# Fitting a helical minibinder to an Arabidopsis TFIIS N-terminal domain

A binder for this site has to cover exposed hydrophobic side chains while accommodating the charged ones right beside them. The target, a TFIIS N-terminal domain-containing protein from Arabidopsis, presents helices on which valine, leucine and aromatic residues lie close to arginines and acids, followed by a largely polar tail.

Target sequence: MQKQEFLELFKAAQRAAKYASDENSPEVSRCIQFVKRLKEAPASLDCDVVVNTNSIGNGIRFLRDHKNPLIRSEAELLSDLWLKYLYATGRKQKSTDSV

Starting minibinder, 78 residues: SRMEQLEEQERFAIRKLRYIIRVLRRVIRAMRRVRARGGGTRAERRALRRAYDKWSGLVVLYTILIEITRRKMRRLAA

Predicted structure:
Amino acid sequence: MQKQEFLELFKAAQRAAKYASDENSPEVSRCIQFVKRLKEAPASLDCDVVVNTNSIGNGIRFLRDHKNPLIRSEAELLSDLWLKYLYATGRKQKSTDSV
Amino acid sequence: SRMEQLEEQERFAIRKLRYIIRVLRRVIRAMRRVRARGGGTRAERRALRRAYDKWSGLVVLYTILIEITRRKMRRLAA
């Protein structure tokens, strides 16, 4: 998976979530499927995209605050994974001056 | 322990956020200096807008990561 494909999947998840309700629907299923594909990305790609793309924070907040509980849950798993990767990378570097 | 790992993750994220805020403050000061002297070049303004967007986005990201870690710590302590 390349950086551009990652960004396209993240935008597609947000678009599907925009039209989703709190009920199970095709939009909910598509959003969850896209988020699951994002979780499959290599750790190095996630770290690079997450720290270099200014829209990631607002996008993940939108998904984590969604009215649909399945979307909220899947978004939490994705953000947990990002934290794990960023922390692991940061321990190895031992520097407060890097991201 | 699991609590100790979460505490380490929280400290890490707070350190990163502090650094990001320091950089963002420098970007904001540079933008103010450009405005005070009449606006600067078009290239200079674009570079500062891009820097502002990047670093403010990182503030949002690390704020969320801290919230997530604290939520896990509360659940574990309950």
């Amino acid at each position: 998976m390349q950086k551009q494909e990652f960004l396209e999947l993240f935008k597609a998840a947000q678009r599907a979530a925009k039209y989703a309700s709190d009920e199970n629907s095709p939009e909910v299923s598509r959003c969850i499927q896209f988020v699951k594909r994002l979780k499959e990305a290599p750790a190095s790609l996630d770290c690079d995209v997450v720290v270099n793309t200014n829209s990631i924070g607002n996008g993940i907040r939108f998904l984590r605050d969604h009215k649909n509980p399945l979307i909220r849950s899947e978004a939490e798993l994705l953000s947990d994974l990002w934290l794990k990767y960023l922390y692991a990378t940061g321990r190895k570097q031992k520097s407060t001056d890097s991201v | 322990s699991r609590m100790e790992q979460l505490e380490e993750q929280e400290r890490f994220a707070i350190r990163k956020l502090r650094y990001i805020i320091r950089v963002l403050r420098r970007v904001i000061r540079a933008m103010r200096r450009v405005r005070a002297r009449g606006g600067g070049t078009r290239a200079e303004r674009r570079a500062l807008r891009r820097a502002y967007d990047k670093w403010s986005g990182l503030v949002v990201l690390y704020t969320i990561l801290i919230e997530i870690t604290r939520r896990k710590m509360r659940r574990l302590a309950a």

The binder's first helix initially lies against target Leu86, Tyr87 and the tail. Its second runs from target Val50 and Val51 past Leu83 to the charged group of Arg64, Glu76 and Asp80. All structures and binding effects described here are predicted by computation, not measured. Each mutant is built on and compared with the current lead, which at first is the starting design.

## 1. Lys54Gln/Leu65Arg

Both replacements are in the second helix, where Lys54 grazes target Val51, Asn52 and Asn54, and Leu65 rests on target Leu83.

Predicted affinity falls sharply, and the pair is dropped. The mutant cannot be placed reliably on the target. Putting a charged arginine against a leucine is a plausible cause, although this pair does not separate the two replacements.

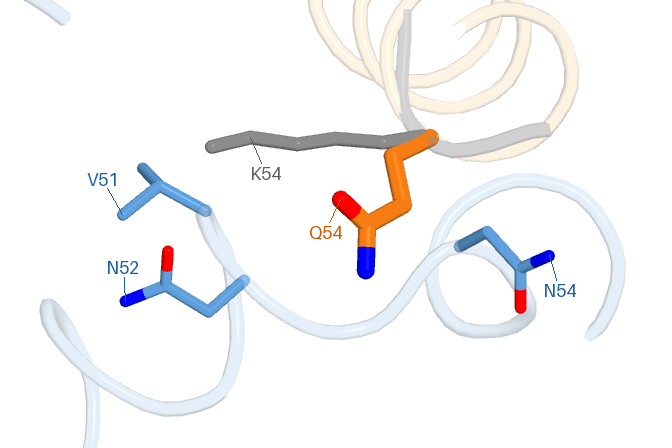
Lys54Gln, overlaid on the earlier design's pose near target Val51, Asn52 and Asn54, with the old side chain gray, the new one orange and target residues blue. In every panel, a dashed line is a polar contact in that particular model; the discussion ignores those that don't recur across predictions.

## 2. Gln9Ala

Gln9, in the first helix, lies against the ring of target Tyr87.

With alanine there, predicted affinity falls, so glutamine stays. No dependable bound arrangement emerges, but a methyl group may be too short to cover this part of the target.

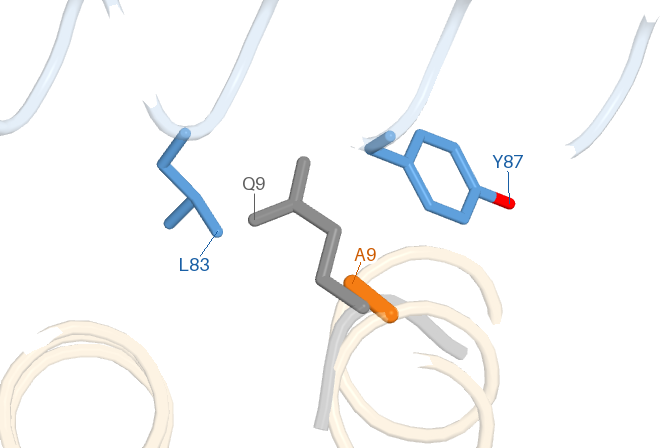
Gln9Ala with target Leu83 and Tyr87.

## 3. Lys16Tyr/Asp53Ser

In the first helix, Lys16 hydrogen-bonds to Ser95 and Ser98 of the target's tail and touches Val99. In the second, Asp53 contacts target Asn54.

The pair lowers predicted affinity and is set aside. Its placement is too uncertain to assign contacts. Losing lysine's flexible, charged hydrogen-bond donor could be responsible, but so could the change at position 53.

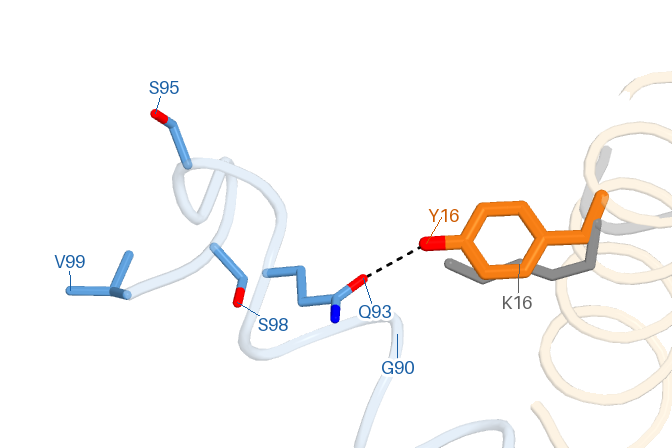
Lys16Tyr with target Gly90, Gln93, Ser95, Ser98 and Val99.

## 4. Ile68Ser

Ile68, in the second helix, sits against target Arg64 and Ser79. Serine is smaller and polar.

Predicted affinity rises greatly, and this mutant becomes the current lead. Ser68 hydrogen-bonds to target Arg64. Binder Gln9 and Phe12 now reach target Leu83, and binder Ile64 reaches target Ile60. A hydroxyl probably suits these charged surroundings better than a bulky hydrocarbon, and the smaller size may let both helices settle against the target.

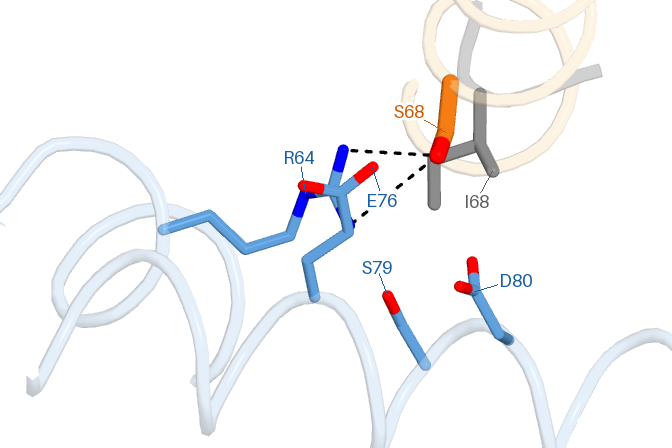
Ile68Ser with target Arg64, Glu76, Ser79 and Asp80.

## 5. Ile20Val/Leu58Ile

Ile20 in the first helix touches target Val99, while Leu58 in the second covers target Val51.

Predicted affinity falls, and neither replacement is kept. Ile58 still meets Val51, but Val20 only skims Val99, and binder Ile64 loses target Gly57 and Ile60. Shortening one side chain or moving the branch point of the other may disturb the fit, even though both remain hydrophobic.

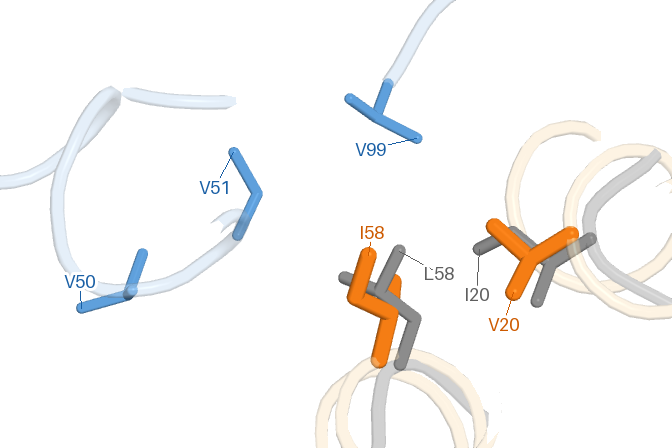
Leu58Ile and Ile20Val with target Val50, Val51 and Val99.

## 6. Lys54Tyr

Lys54 makes only glancing contact with target Val51, Asn52 and Asn54. Here it gives way to an aromatic ring.

The result is a steep fall in predicted affinity, so lysine remains. Tyr54 leans on target Asn52, and binder Glu67 gains a salt bridge to target Arg61. In the other helix, however, Glu8 loses packing against target Tyr87, and Lys16 loses contacts with target Ser98. Accommodating the rigid ring may shift the whole binder at a cost to distant contacts.

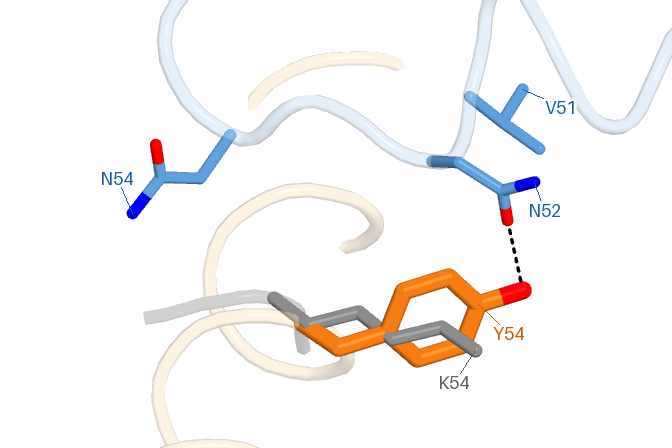
Lys54Tyr with target Val51, Asn52 and Asn54.

## 7. Leu65Met

In the current lead, Leu65 contacts target Ser79 and Leu83. Methionine is also hydrophobic, but longer and unbranched.

Predicted affinity holds about level, and leucine is retained. Met65 touches target Leu83 and Leu86, while binder Gln9 and Phe12 lose Leu83. The contacts gained and lost appear to cancel.

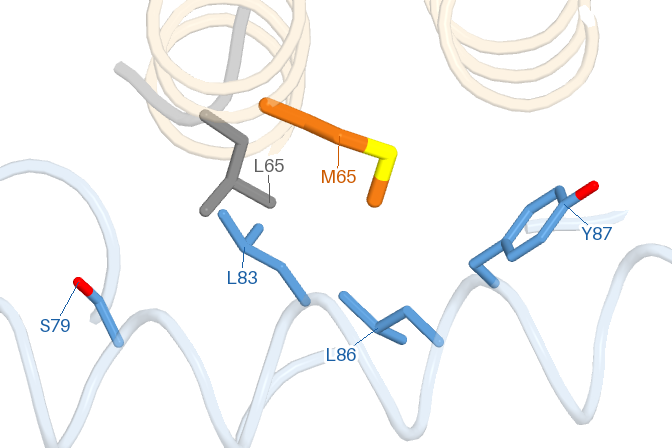
Leu65Met with target Ser79, Leu83, Leu86 and Tyr87.

## 8. Glu8Ala/Leu65Phe

Glu8, in the first helix, lies against target Tyr87 and hydrogen-bonds to it. Leu65 sits on target Ser79 and Leu83.

Predicted affinity rises, and both replacements join Ser68 in the current lead. Ala8 hardly reaches Tyr87, whereas Phe65 spans target Ser79, Trp82, Leu83 and Leu86. Binder Lys54 also gains a hydrogen bond to target Asn52. A broad ring covering the hydrophobic patch is the likeliest explanation, though neither replacement is tested alone.

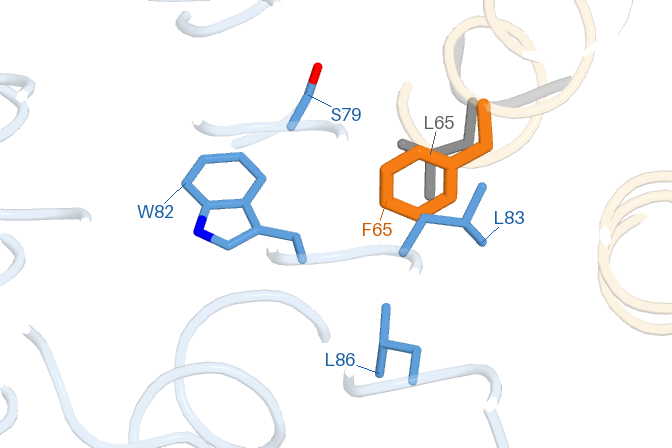
Leu65Phe with target Ser79, Trp82, Leu83 and Leu86.

## 9. Ile20Leu/Leu61Asp

Ile20 contacts Val99 in the target's tail. Leu61, in the second helix, nestles among target Val50, Gly57 and Trp82.

Predicted affinity falls a long way, leaving the current lead in place. No trustworthy bound structure results. Aspartate is the stronger suspect, because burying a carboxylate among nonpolar groups strips away its water without supplying a partner. A contribution from Leu20 cannot be excluded.

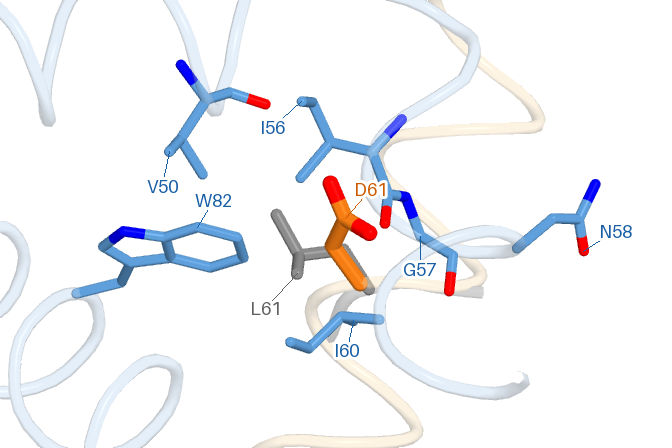
Leu61Asp, overlaid on the earlier design's pose, with target Val50, Gly57, Ile60 and Trp82 among the residues drawn.

## 10. Ala13Val/Ile64Val

Ala13, in the first helix, has no consistent contact with the target. Ile64, in the second, lies against target Gly57, Arg61 and Arg64.

Together the replacements raise predicted affinity, and both are carried forward. Val13 reaches target Leu83, and Val64 fits against target Ile60 and Arg61. Binder Ser68 switches its hydrogen bond from target Arg64 to Asp80, while binder Arg22 and Arg71 form salt bridges with target Asp97 and Glu76, respectively. Added cover for Leu83 and the rearranged polar contacts may both help.

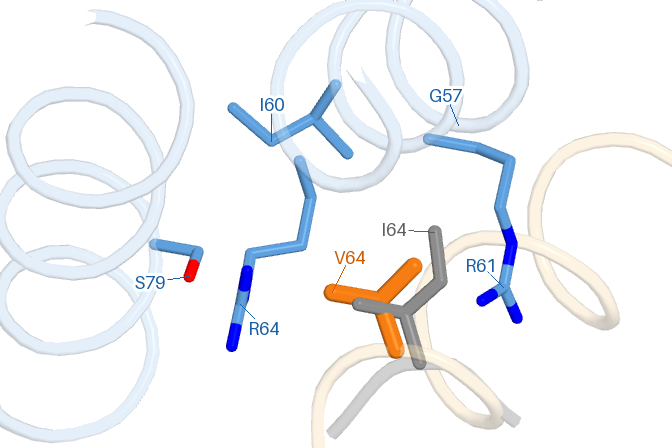
Ile64Val with target Gly57, Ile60, Arg61, Arg64 and Ser79.

## 11. Lys16Asp

By now Lys16 only brushes target Gln93 and Ser95. Aspartate shortens the side chain and reverses its charge.

Predicted affinity falls, and the mutant is discarded. Asp16 hydrogen-bonds to target Tyr87, but binder Phe12 loses target Leu86, Val13 loses target Leu83, and Arg22 loses its bridge to target Asp97. The new bond seems to come at the price of displacing the first helix.

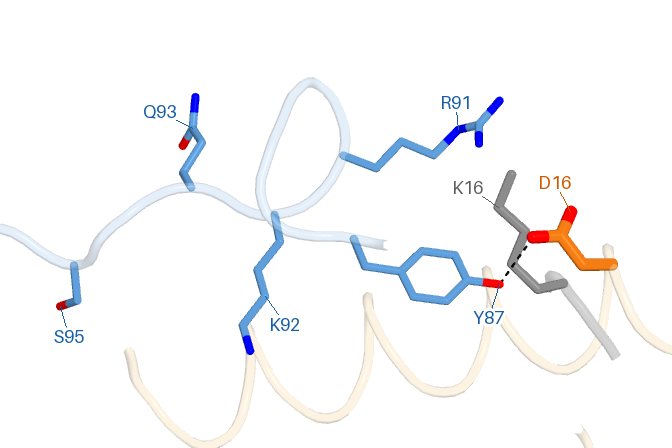
Lys16Asp with target Tyr87, Arg91, Lys92, Gln93 and Ser95.

## 12. Lys54Gln/Arg71Lys

Lys54 sits at the fringe of target Val51, Asn52 and Asn54. Farther along the second helix, Arg71 pairs with target Glu76 but lies near the like charge of target Arg64.

Predicted affinity is essentially unchanged, and the current lead stands. Gln54 hydrogen-bonds to the backbone of target Val51 and touches Asn52. Lys71 keeps the salt bridge without the close approach to Arg64. These changes look favorable, so the contacts do not explain the lack of a gain.

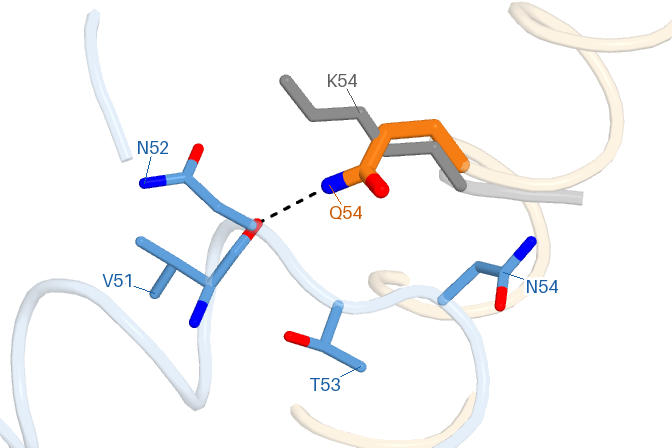
Lys54Gln with target Val51, Asn52, Thr53 and Asn54.

## 13. Tyr19Phe/Val64Ile

Tyr19, in the first helix, rests on target Asp97. Val64, which here returns to isoleucine, contacts target Ile60 and Arg61.

There is little movement in predicted affinity, and the pair is not adopted. Phe19 spreads along the target's tail from Thr96 to Val99, and Ile64 meets target Arg61 and Arg64. Meanwhile binder Val13, Leu61 and Phe65 lose target Leu83, Val50 and Ser79, respectively. Contact appears to be redistributed without improving the overall fit.

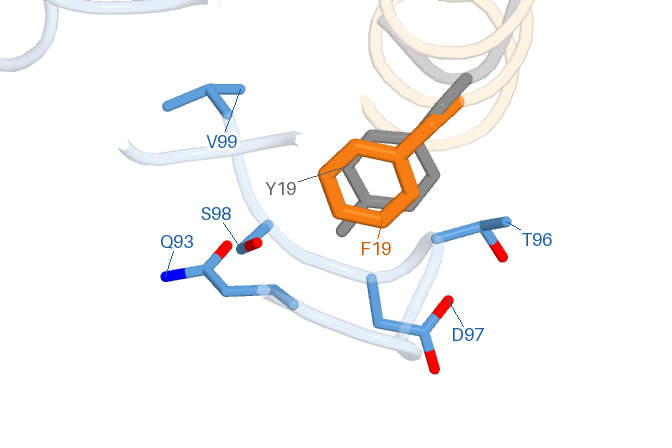
Tyr19Phe with target Gln93, Thr96, Asp97, Ser98 and Val99.

## 14. Ala8Gln/Val64Ala

Ala8 is scarcely in contact with target Tyr87, while Val64 sits against target Ile60 and Arg61.

Predicted affinity falls, so both positions stay as they are. Gln8 still only grazes Tyr87. Ala64 keeps target Arg61 and makes a backbone hydrogen bond to Arg64, but no longer reaches Ile60. Binder Leu61 and Phe65 also lose target Trp82 and Ser79, respectively. Alanine is probably too small to support this packing, although Gln8 may share the responsibility.

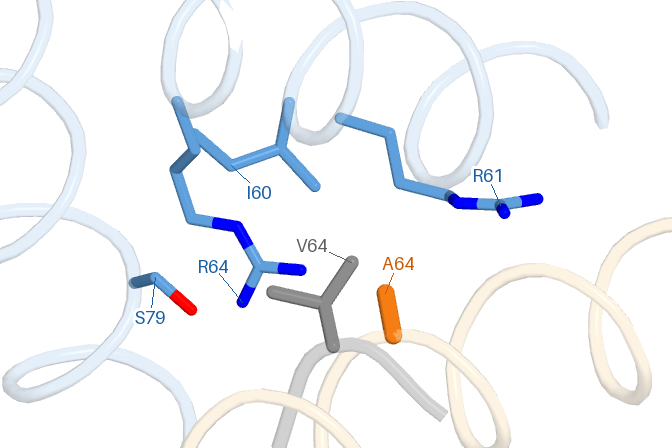
Val64Ala with target Ile60, Arg61, Arg64 and Ser79.

## 15. Lys16Arg

Lys16 lightly touches target Gln93 and Ser95. Arginine keeps the positive charge and extends its reach.

Predicted affinity stays much the same, and lysine is kept. Arg16 contacts target Ser98 and Val99 and hydrogen-bonds to the Val99 backbone, but binder Arg22 loses its salt bridge to target Asp97. One hold on the tail apparently replaces another.

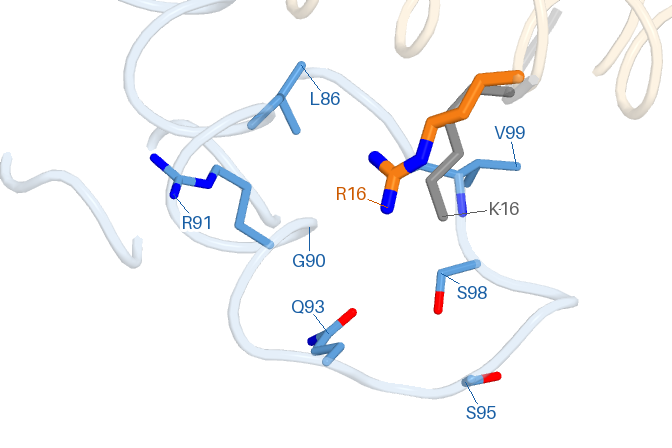
Lys16Arg with nearby target residues, including Gln93, Ser95, Ser98 and Val99.

## 16. Tyr19Phe

Tyr19, which lies against target Asp97, loses its hydroxyl with no accompanying replacement.

Predicted affinity remains about where it was, and tyrosine stays. Phe19 touches target Asp97, Ser98 and Val99, but extra contact with a probably mobile tail may be worth little. Since Tyr19Phe/Val64Ile is also neutral, valine and isoleucine seem comparable at position 64, which points indirectly to Val13 as a source of the gain in mutant 10.

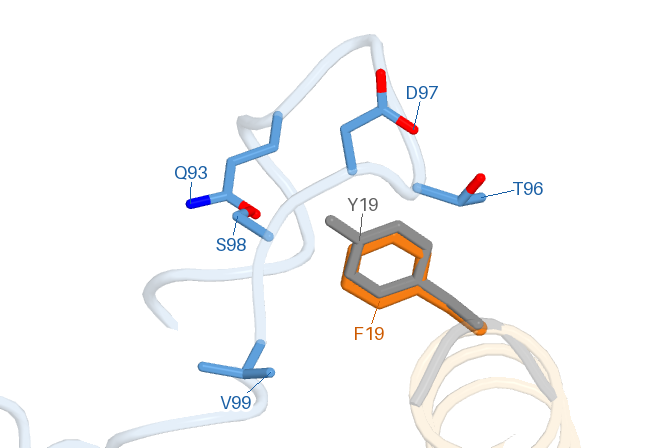
Tyr19Phe beside target Gln93 and Thr96 through Val99.

## The resulting design

The best design is mutant 10, which carries Glu8Ala/Ala13Val/Ile64Val/Leu65Phe/Ile68Ser. Its predicted affinity is far above that of the starting design, and its interface is modelled with confidence.

Final sequence: SRMEQLEAQERFVIRKLRYIIRVLRRVIRAMRRVRARGGGTRAERRALRRAYDKWSGLVVLYTVFIESTRRKMRRLAA

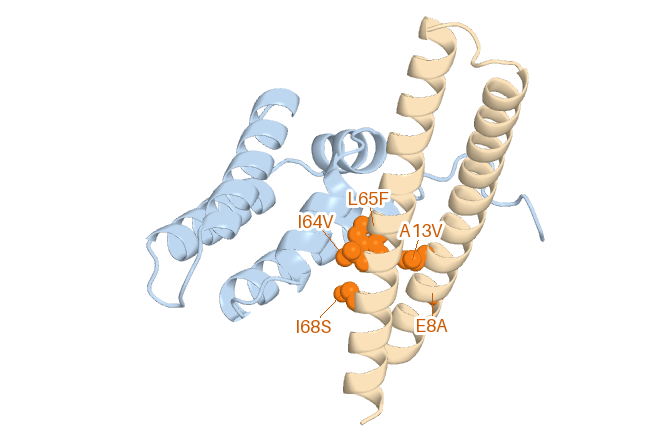
The whole final complex, with the target pale blue, the binder pale orange and side chains that differ from the start as orange spheres.

## What this target wants from a binder

The predictions favor a hydrophobic center built on target Trp82, Leu83 and Leu86. Binder Phe65 spans this patch, Leu61 joins target Trp82 to Val50, and Gln9, Phe12 and Val13 close around target Leu83 from the first helix. Position 64 appears to need a medium-sized branched side chain, valine or isoleucine, while Leu58 covers target Val51.

Beside that center, they favor polar chemistry. The clearest single gain comes from a small, hydrogen-bonding serine at binder position 68. Around it, binder Glu67 pairs with target Arg61, Arg71 with target Glu76, and Lys72 with target Glu76 and Asp80. Along the tail, binder Arg22 pairs with target Asp97, position 16 accepts lysine or arginine, and position 19 accepts tyrosine or phenylalanine.

The predictions disfavor alanine at binder position 9, aspartate at 16, tyrosine at 54 and isoleucine at 68. Paired replacements also argue, less directly, against shrinking position 64 to alanine and against placing a charge at 61 or 65, where the target offers mainly hydrophobic surface.